User: The target is a SnoaL-like protein from Actinophytocola.

Target sequence: MLDPIELADRYVAVWNEPSSEVRRATVGALWADDGMHFLQPPDEAAKAAERLSLVAVFQARGHDQLTARVERAYDEFVAPGTMTFRRHGDVARVHDVVRLGWEAVSGDAVVGWGTDVLLLDADGRIRADYQFIEA

Starting minibinder: SEEELIEEVMEEVVEEVEEEAGEEVASLARSVLRSRVRGRARSLLSSMSSSASRASRRAALAALFRFYARLAVFFMNYLRELARGRR

Folding the sequences together gives this model.
């Protein structure tokens, strides 16, 4: 049986990974071939999408789009050198669902919070990741 | 006052976003910071030592506001790509 804590730690680590090659390899190891990532927008961003006549489904599907999602987040949040992500709190599993929490840390200060709900396939790879950015 | 410090740092971060990414993104960042992050800012200041310097308090607030401001940038870049048909 896959250790949910090990999965959660490997999952969080990919968002901090500076090597584009390692990020792609890790995405390929953690997500199913048709795996998905869904990001919850804040209400303000959802309203902005509506004004553009878009239904903003903040999703990535498949290893190419997932790798791009992780790379863009790394470039925006981690690459400047001002913050990293870390797993926070317990890791819970019910059947094929894993729930984990994380924090964004700048120096010693916690400056961001989130929760991911991972739906796993039969091989223990992520088939869907529901990501919630909290405040 | 504490609320004055929060407002001052928040507007400094929003100005940084405007310079970097333009007025539309800065407007989104301001909206997110005012509606969702102000409570966290108060909690952050309350958790700090009473002997913490003003500079230390400002740095902590700036780091907090910058995370959520960069989140606004991240979402707007995605929306702009989506509107252009990019994925």
């Amino acid at each position: 049986m896959l250790d949910p804590i090990e999965l959660a730690d490997r999952y969080v680590a990919v968002w901090n990974e500076p090597s584009s090659e390692v990020r792609r390899a890790t995405v390929g190891a953690l997500w199913a071939d048709d795996g998905m990532h869904f990001l919850q927008p804040p209400d303000e961003a959802a309203k902005a999408a509506e004004r553009l006549s878009l239904v903003a489904v903040f999703q990535a599907r498949g290893h190419d789009q997932l790798t791009a999602r992780v790379e863009r987040a790394y470039d925006e949040f981690v690459a400047p050198g001002t913050m990293t992500f870390r797993r926070h709190g317990d890791v819970a599993r019910v059947h094929d669902v894993v729930r984990l929490g994380w924090e964004a840390v700048s120096g010693d200060a916690v400056v961001g919070w989130g929760t991911d709900v991972l739906l796993l396939d039969a091989d223990g790879r992520i088939r869907a990741d529901y990501q919630f950015i909290e405040a | 006052s504490e609320e004055e410090l929060i407002e001052e740092v928040m507007e400094e971060v929003v100005e940084e976003v405007e310079e970097e990414a333009g007025e539309e993104v800065a407007s989104l960042a301001r909206s997110v910071l005012r509606s969702r992050v102000r409570g966290r800012a108060r909690s952050l200041l309350s958790s700090m030592s009473s002997s913490a310097s003003r500079a230390s308090r400002r740095a902590a607030l700036a780091a907090l506001f910058r995370f959520y401001a960069r989140l606004a940038v991240f979402f707007m870049n995605y929306l702009r790509e989506l509107a252009r048909g990019r994925r």

Advisor: All structures and outcomes here are computed predictions, untested by experiment.

User: Do Ser31Arg, Val73Arg and Tyr78Glu make this binder weaker?

Advisor: No, it is predicted to be stronger, and this variant becomes the running best. On binder helix 3, Arg73 keeps valine's contact with target Glu76 and adds a salt bridge. Glu78 trades tyrosine's hydrogen bond to the target's Val57 backbone for salt bridges with Arg69 and Arg72. These matched charges probably outweigh placing Arg31, on helix 2, near the target's like-charged Arg51.

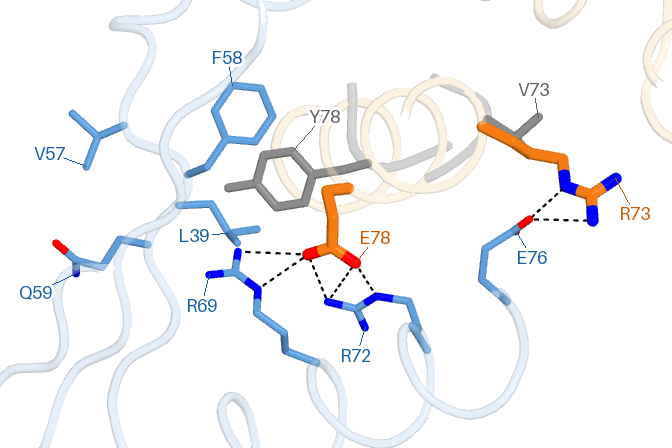
Tyr78Glu and Val73Arg near target Arg69, Arg72 and Glu76, with old side chains gray, new ones orange and target residues blue. Here and below, any dashes link polar atoms that lie close in one sampled model; the discussion ignores those that don't recur across predictions.

User: What happens to affinity when Ser35Leu, Arg36His and Arg87Lys are introduced?

Advisor: Predicted affinity holds about steady, so the running best stays. On helix 2, Leu35 only grazes target Glu44, as serine does, while His36 exchanges contacts with target Pro42 and Ala135 for a hydrogen bond to Glu44. The binder's last residue loses its hydrogen bonds to target Gln59 and Gln65, suggesting they are dispensable.

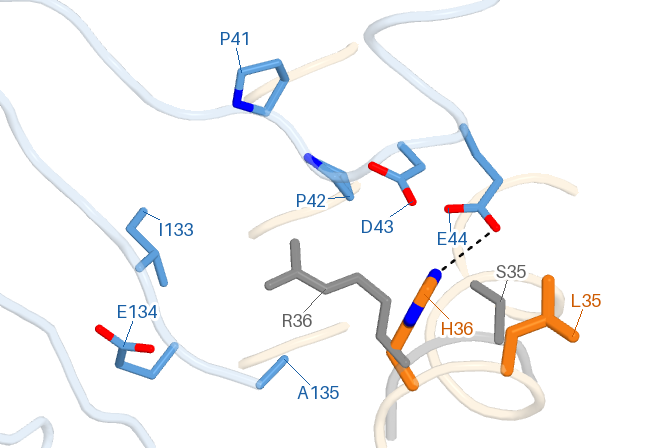
Arg36His and Ser35Leu near target Pro42, Glu44 and Ala135.

User: Does the Arg70Glu, Leu71Phe, Phe75Glu variant retain, exceed or fall short of the running best's binding?

Advisor: It falls far short in the prediction. On helix 3, Glu70 replaces a salt bridge to target Glu76 with a like-charge pairing. Glu75 loses the ring's contacts with target Leu39, Gln40, Pro41 and Ile133, and puts a charge in a largely nonpolar patch. Both look costly, obscuring any effect of Phe71 reaching target Leu39.

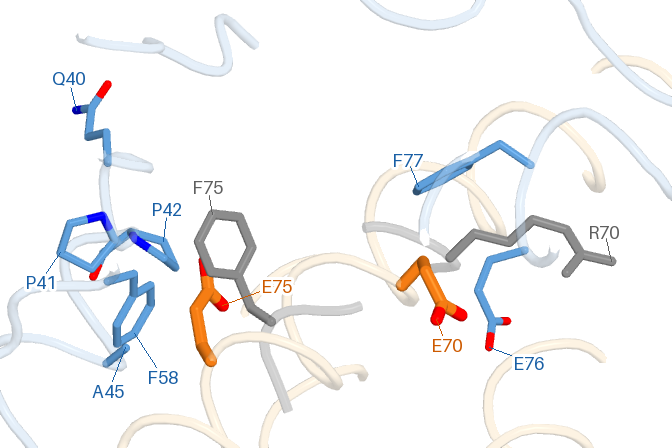
Phe75Glu and Arg70Glu near target Pro42, Phe58 and Glu76.

User: Is binding gained or reduced with Phe67Leu, Arg70Gln and Glu81Asp?

Advisor: Predicted binding is greatly reduced. Phe67, on helix 3, nestles among target Phe77, Met83, Ala104, Val111 and Gly112, whereas leucine reaches only Val111. Gln70 still forms hydrogen bonds but loses the salt bridge to target Glu76. A new bridge from Asp81 to target Arg72 apparently cannot compensate.

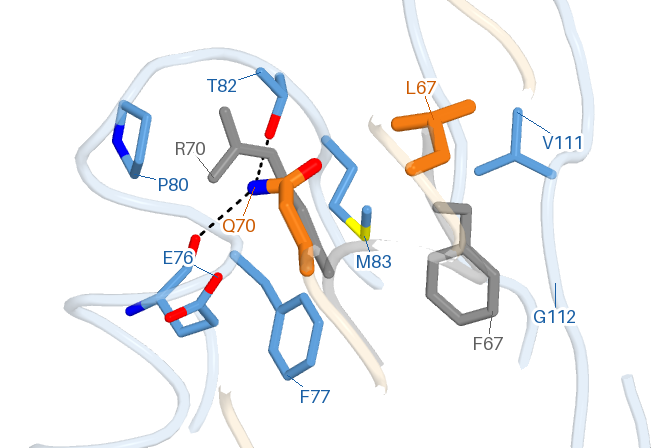
Arg70Gln and Phe67Leu near target Glu76, Phe77, Met83 and Val111.

User: In which direction do Arg36Ala and Leu79Tyr push binding?

Advisor: Neither; modelled binding stays about put, and the swaps are not kept. Ala36 gives up most of arginine's contact with target Pro42 and Ala135. On helix 3, Tyr79 keeps target Ala49 and Leu54 while exchanging Ala48 and Leu52 for Ala56 and Phe58. This patch seems to accept different hydrophobic shapes.

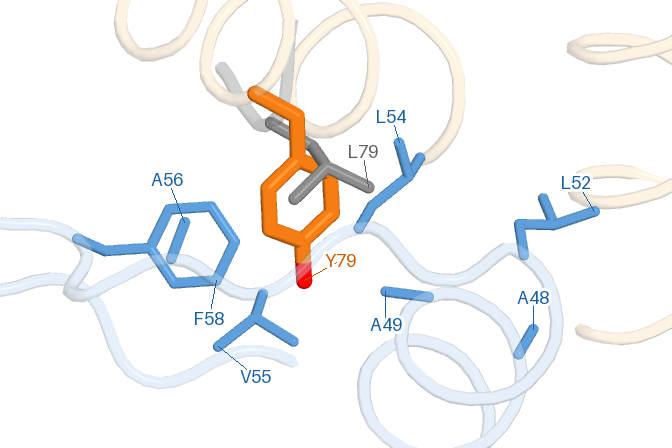
Leu79Tyr near target Ala49, Leu54, Ala56 and Phe58.

User: I need a binder at least as good as the running best. Does the Leu28Tyr, Ala63Phe, Phe74Arg variant clear that bar?

Advisor: No, it is predicted to fall far short, and cannot be placed reliably on the target. Phe74, on helix 3, normally lies against target Leu39, Arg72, Ala73, Glu76 and Phe77. Arginine may suit that partly nonpolar site poorly, but the bulkier residues at binder positions 28 and 63 could also interfere.

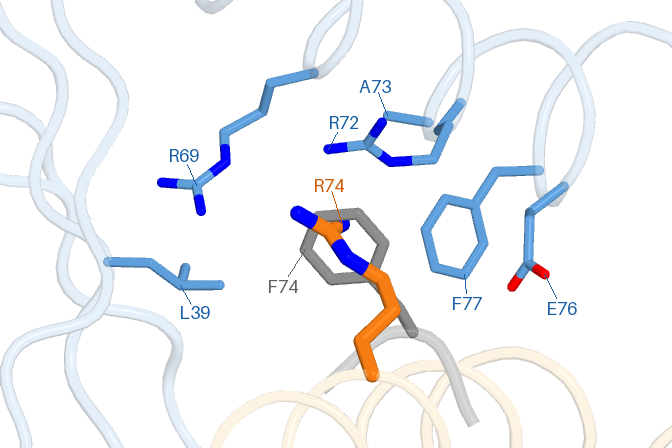
Phe74Arg with target Leu39, Arg72, Ala73 and Phe77.

User: Do Leu28Asn, Phe67Val and Phe75His weaken the binder?

Advisor: Yes, predicted binding is far weaker. Val67 retains only target Val111, and His75 only target Pro42, so two broad aromatic contacts shrink together, the likely main cause. On helix 2, Asn28 also loses leucine's contact with target Glu44.

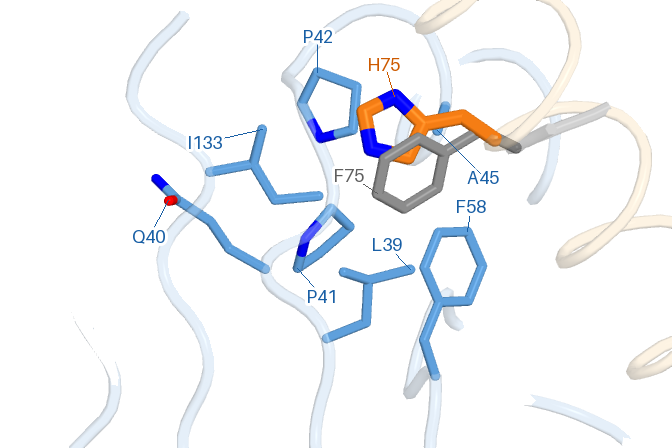
Phe75His near target Leu39, Pro42, Phe58 and Ile133.

User: What happens to affinity with Leu28Lys and Leu71Phe?

Advisor: Computed affinity falls. Lys28 loses contact with target Glu44 despite their opposite charges. Phe71 keeps leucine's target partners, Phe77 and Ile133, and adds Pro42 and Ala135. Touching more residues is not necessarily better: the ring may fit awkwardly, or losing Leu28 may outweigh any gain.

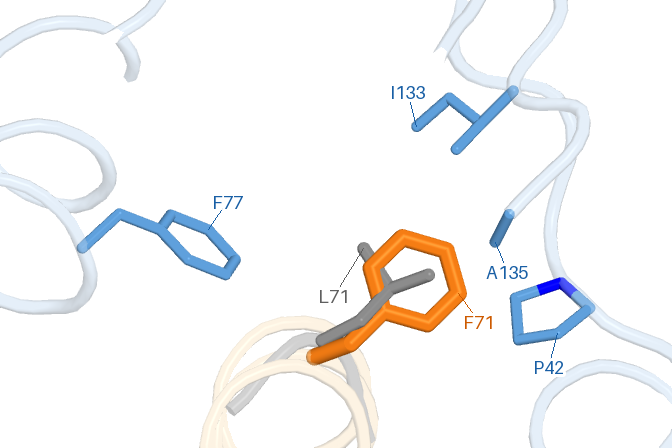
Leu71Phe near target Pro42, Phe77, Ile133 and Ala135.

User: Does the Leu71Pro, Arg73Ser, Arg86Tyr variant retain, exceed or fall short of the running best's binding?

Advisor: It is expected to fall far short. Pro71 loses leucine's snug contact with target Phe77 and Ile133, Ser73 loses the bridge to target Glu76, and Tyr86 loses arginine's faint contacts. Proline lacks the backbone hydrogen needed within a helix, so it may distort helix 3, consistent with the binder shifting on the target.

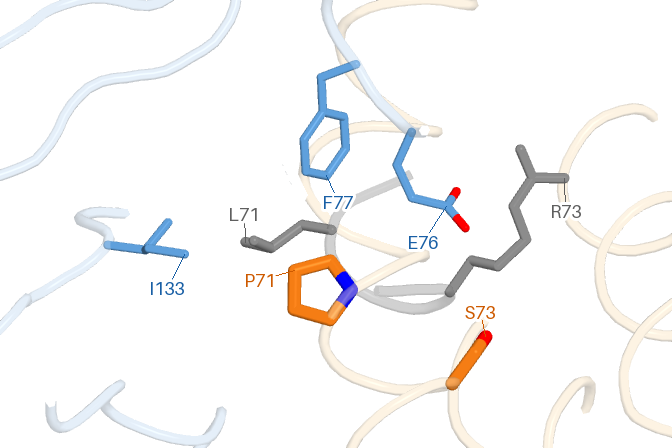
Leu71Pro and Arg73Ser near target Glu76, Phe77 and Ile133.

User: Is binding gained or reduced with Arg70Phe, Phe75Tyr and Glu81Lys?

Advisor: Reduced, according to the prediction. Phe70 stays against target Glu76 and Phe77 but cannot form a salt bridge, a plausible cost. Tyr75 preserves most ring contacts and hydrogen-bonds to the target's Gln40 backbone, though it loses Ile133. Lys81 gives up glutamate's light contact with target Arg72.

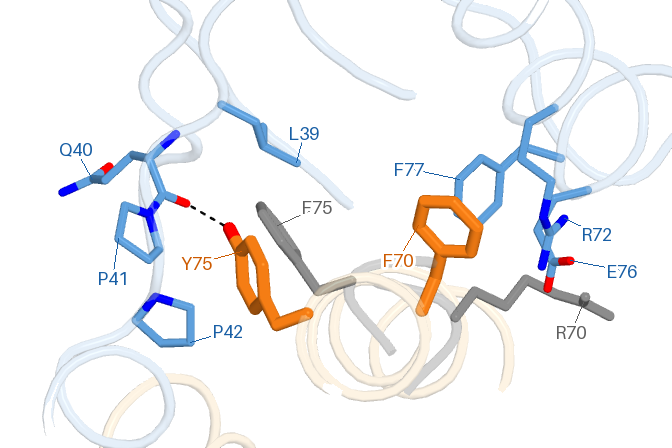
Phe75Tyr and Arg70Phe near target Gln40, Glu76 and Phe77.

User: Which way do Arg36Tyr and Leu82Ile push binding?

Advisor: Predicted binding stays about level, so neither is kept. Tyr36 remains against target Ala135, loses Pro42 and hydrogen-bonds to the Ile133 backbone. Late in helix 3, Ile82 meets target Phe58, where leucine only brushes Val55 and Val57. The contacts don't explain why these additions bring no net gain.

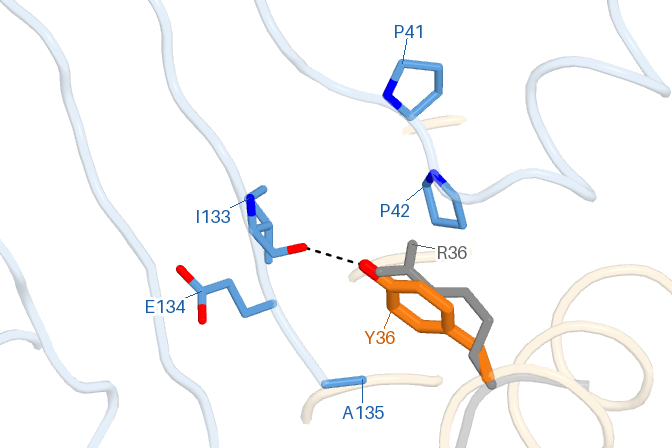
Arg36Tyr near target Pro42, Ile133 and Ala135.

User: Is the Ser35Asn, Phe67Leu, Arg73His variant at least as good as the running best?

Advisor: No, its modelled binding falls short. Leu67 again holds only target Val111, and His73 replaces the salt bridge to target Glu76 with a hydrogen bond. Asn35 gains a hydrogen bond to target Glu44, seemingly too little to offset those losses.

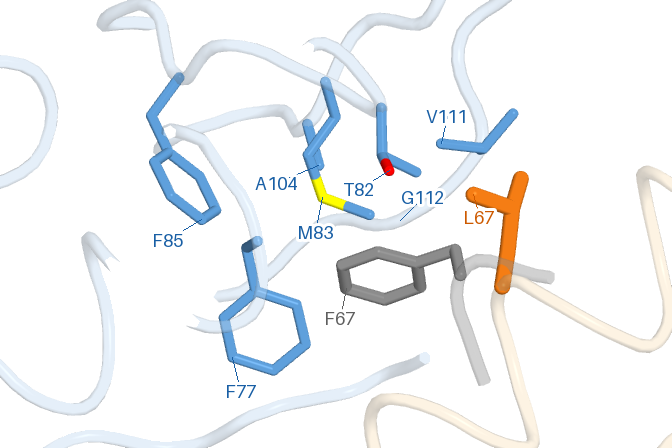
Phe67Leu near target Phe77, Met83, Ala104 and Val111.

User: Do Phe67Leu and Ala83Pro make a weaker binder?

Advisor: Yes, it is predicted to be weaker. Leu67 reaches target Met83 and Val111 but misses Phe77, Ala104 and Gly112. As in every variant that shrinks position 67, neighbouring Tyr68 loses its hydrogen bond to the target's Glu134 backbone. The pattern points to the ring, although Pro83 may also disturb the end of helix 3.

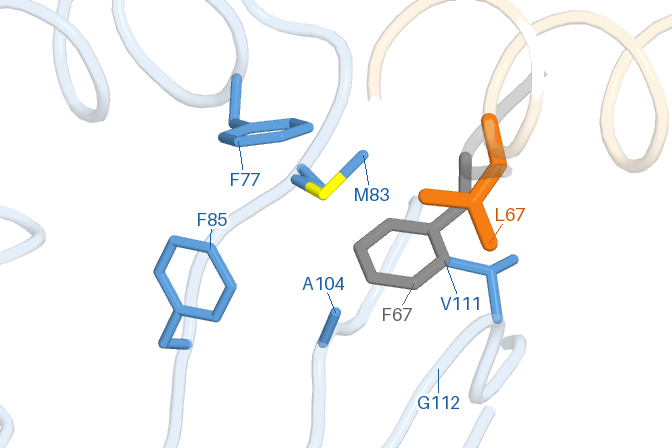
Phe67Leu near target Phe77, Met83, Val111 and Gly112.

User: What happens to affinity when Arg70Glu, Arg73Trp and Leu79Lys are introduced?

Advisor: Predicted affinity falls sharply, with no trustworthy bound arrangement to inspect. The old contacts suggest why: both arginines that pair with target Glu76 disappear, and a charged lysine replaces the leucine facing the target's nonpolar Ala48, Ala49, Leu52 and Leu54.

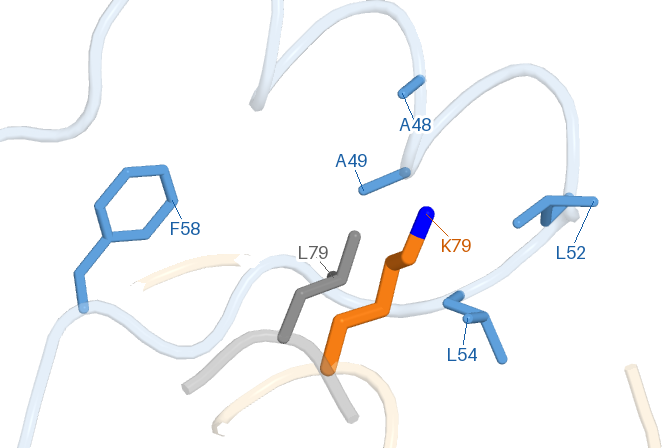
Leu79Lys with target Ala48, Ala49, Leu52 and Leu54.

User: Does the Val32Met, Leu79Ile variant retain, exceed or fall short of the running best's binding?

Advisor: It exceeds it in the prediction and becomes the running best. On helix 2, Met32 meets the same target residues as valine, Pro42 and Glu44. Ile79 keeps target Ala48 and Ala49 and exchanges Leu52 and Leu54 for Phe58. Elsewhere, binder Arg36 gains a salt bridge to target Glu44. A better hydrophobic fit is plausible, but neither swap can be credited alone.

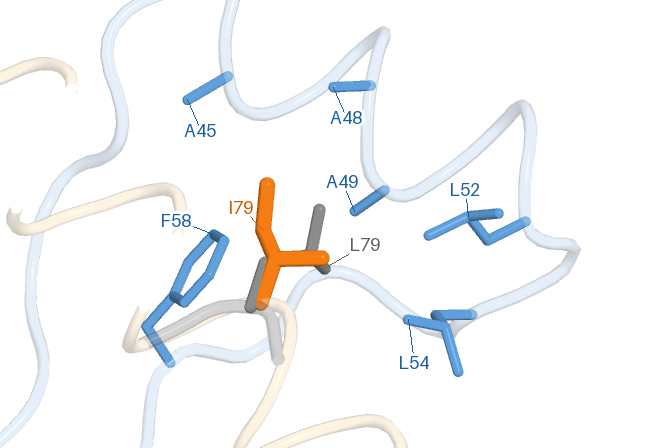
Leu79Ile near target Ala48, Ala49 and Phe58.

User: Is binding gained or reduced with Asn77Ser and Glu81Asp?

Advisor: Neither; computed binding is essentially unchanged, and the running best stays. On helix 3, Ser77 contacts target Arg72, whereas asparagine skims Glu76. Asp81 turns a simple contact with that arginine into a salt bridge, perhaps adding little because binder Glu78 already pairs with it.

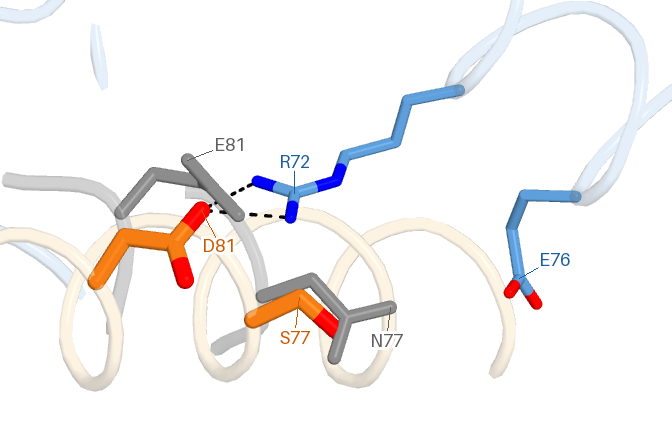
Glu81Asp and Asn77Ser near target Arg72 and Glu76.

User: In which direction do Arg40Glu, Tyr68Leu and Glu78Gln push binding?

Advisor: Downward, as modelled. Gln78 still touches target Phe58 but loses the bridges to Arg69 and Arg72, while Leu68 loses tyrosine's hydrogen bond and contact with target Glu134. Either loss could matter, as could the charge reversal on helix 2, although Glu40 stays against target Trp113.

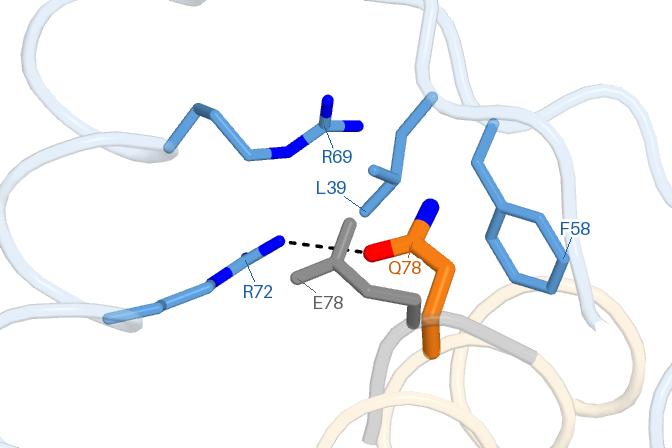
Glu78Gln near target Phe58, Arg69 and Arg72.

User: I need to at least match the running best. Does the Arg66Asp, Asn77Ser, Leu82Ile variant clear that bar?

Advisor: Yes, it is predicted to surpass it, and all three helix 3 swaps are kept. Ile82 adds target Ala56 to leucine's Phe58 contact. Asp66 grazes target Thr82 and Met83, where arginine has no lasting contact, and position 77 shifts its light touch from target Glu76 to Arg72. Binder Arg40 also gains a hydrogen bond to the target's Val111 backbone. These modest changes don't fully explain the gain, especially as Asn77Ser and Leu82Ile each appear in an earlier neutral variant.

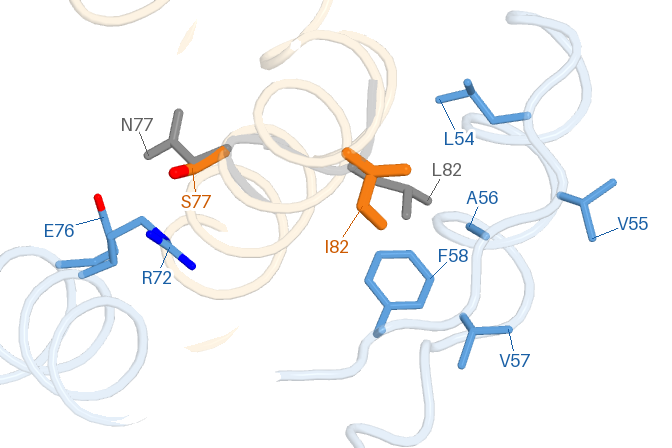
Leu82Ile and Asn77Ser near target Ala56, Phe58 and Arg72.

User: Which design is best overall?

Advisor: The one combining Ser31Arg, Val32Met, Arg66Asp, Val73Arg, Asn77Ser, Tyr78Glu, Leu79Ile and Leu82Ile, predicted to bind far better than the start.

Its sequence: SEEELIEEVMEEVVEEVEEEAGEEVASLARRMLRSRVRGRARSLLSSMSSSASRASRRAALAALFDFYARLARFFMSEIREIARGRR

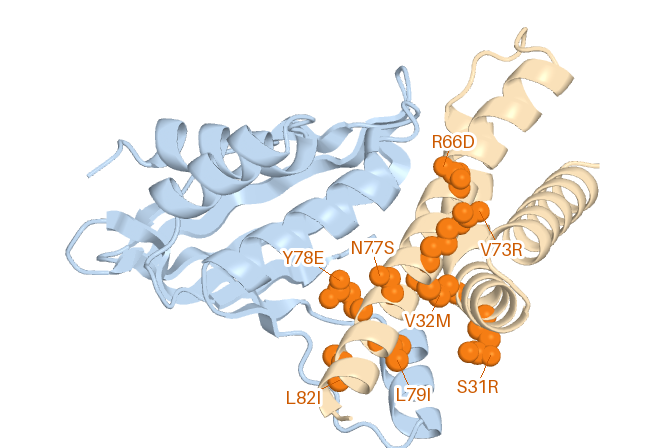
The final complex, with the target pale blue, the binder pale orange and side chains that differ from the start as orange spheres.

User: What does this target want from a binder?

Advisor: The predictions favor a hydrophobic face on helix 3 bordered by matched charges, though grouped swaps leave individual roles inferred. Binder Phe67 covers the target patch around Met83 and Val111, Leu71 and Phe74 meet target Phe77, and Phe75 sits among target Leu39, Pro42 and Phe58. Isoleucines at 79 and 82 extend that face.

They also favor arginines at binder positions 70 and 73 for target Glu76, and glutamate at 78 for target Arg69 and Arg72. Helix 2 lends support around target Pro42 and Glu44 through nonpolar residues at 28 and 32, while 35 and 36 seem tolerant.

The changes to avoid, on these predictions, are shrinking Phe67, putting charges at 74, 75 or 79, removing the salt bridges at 70, 73 or 78, and placing proline in helix 3.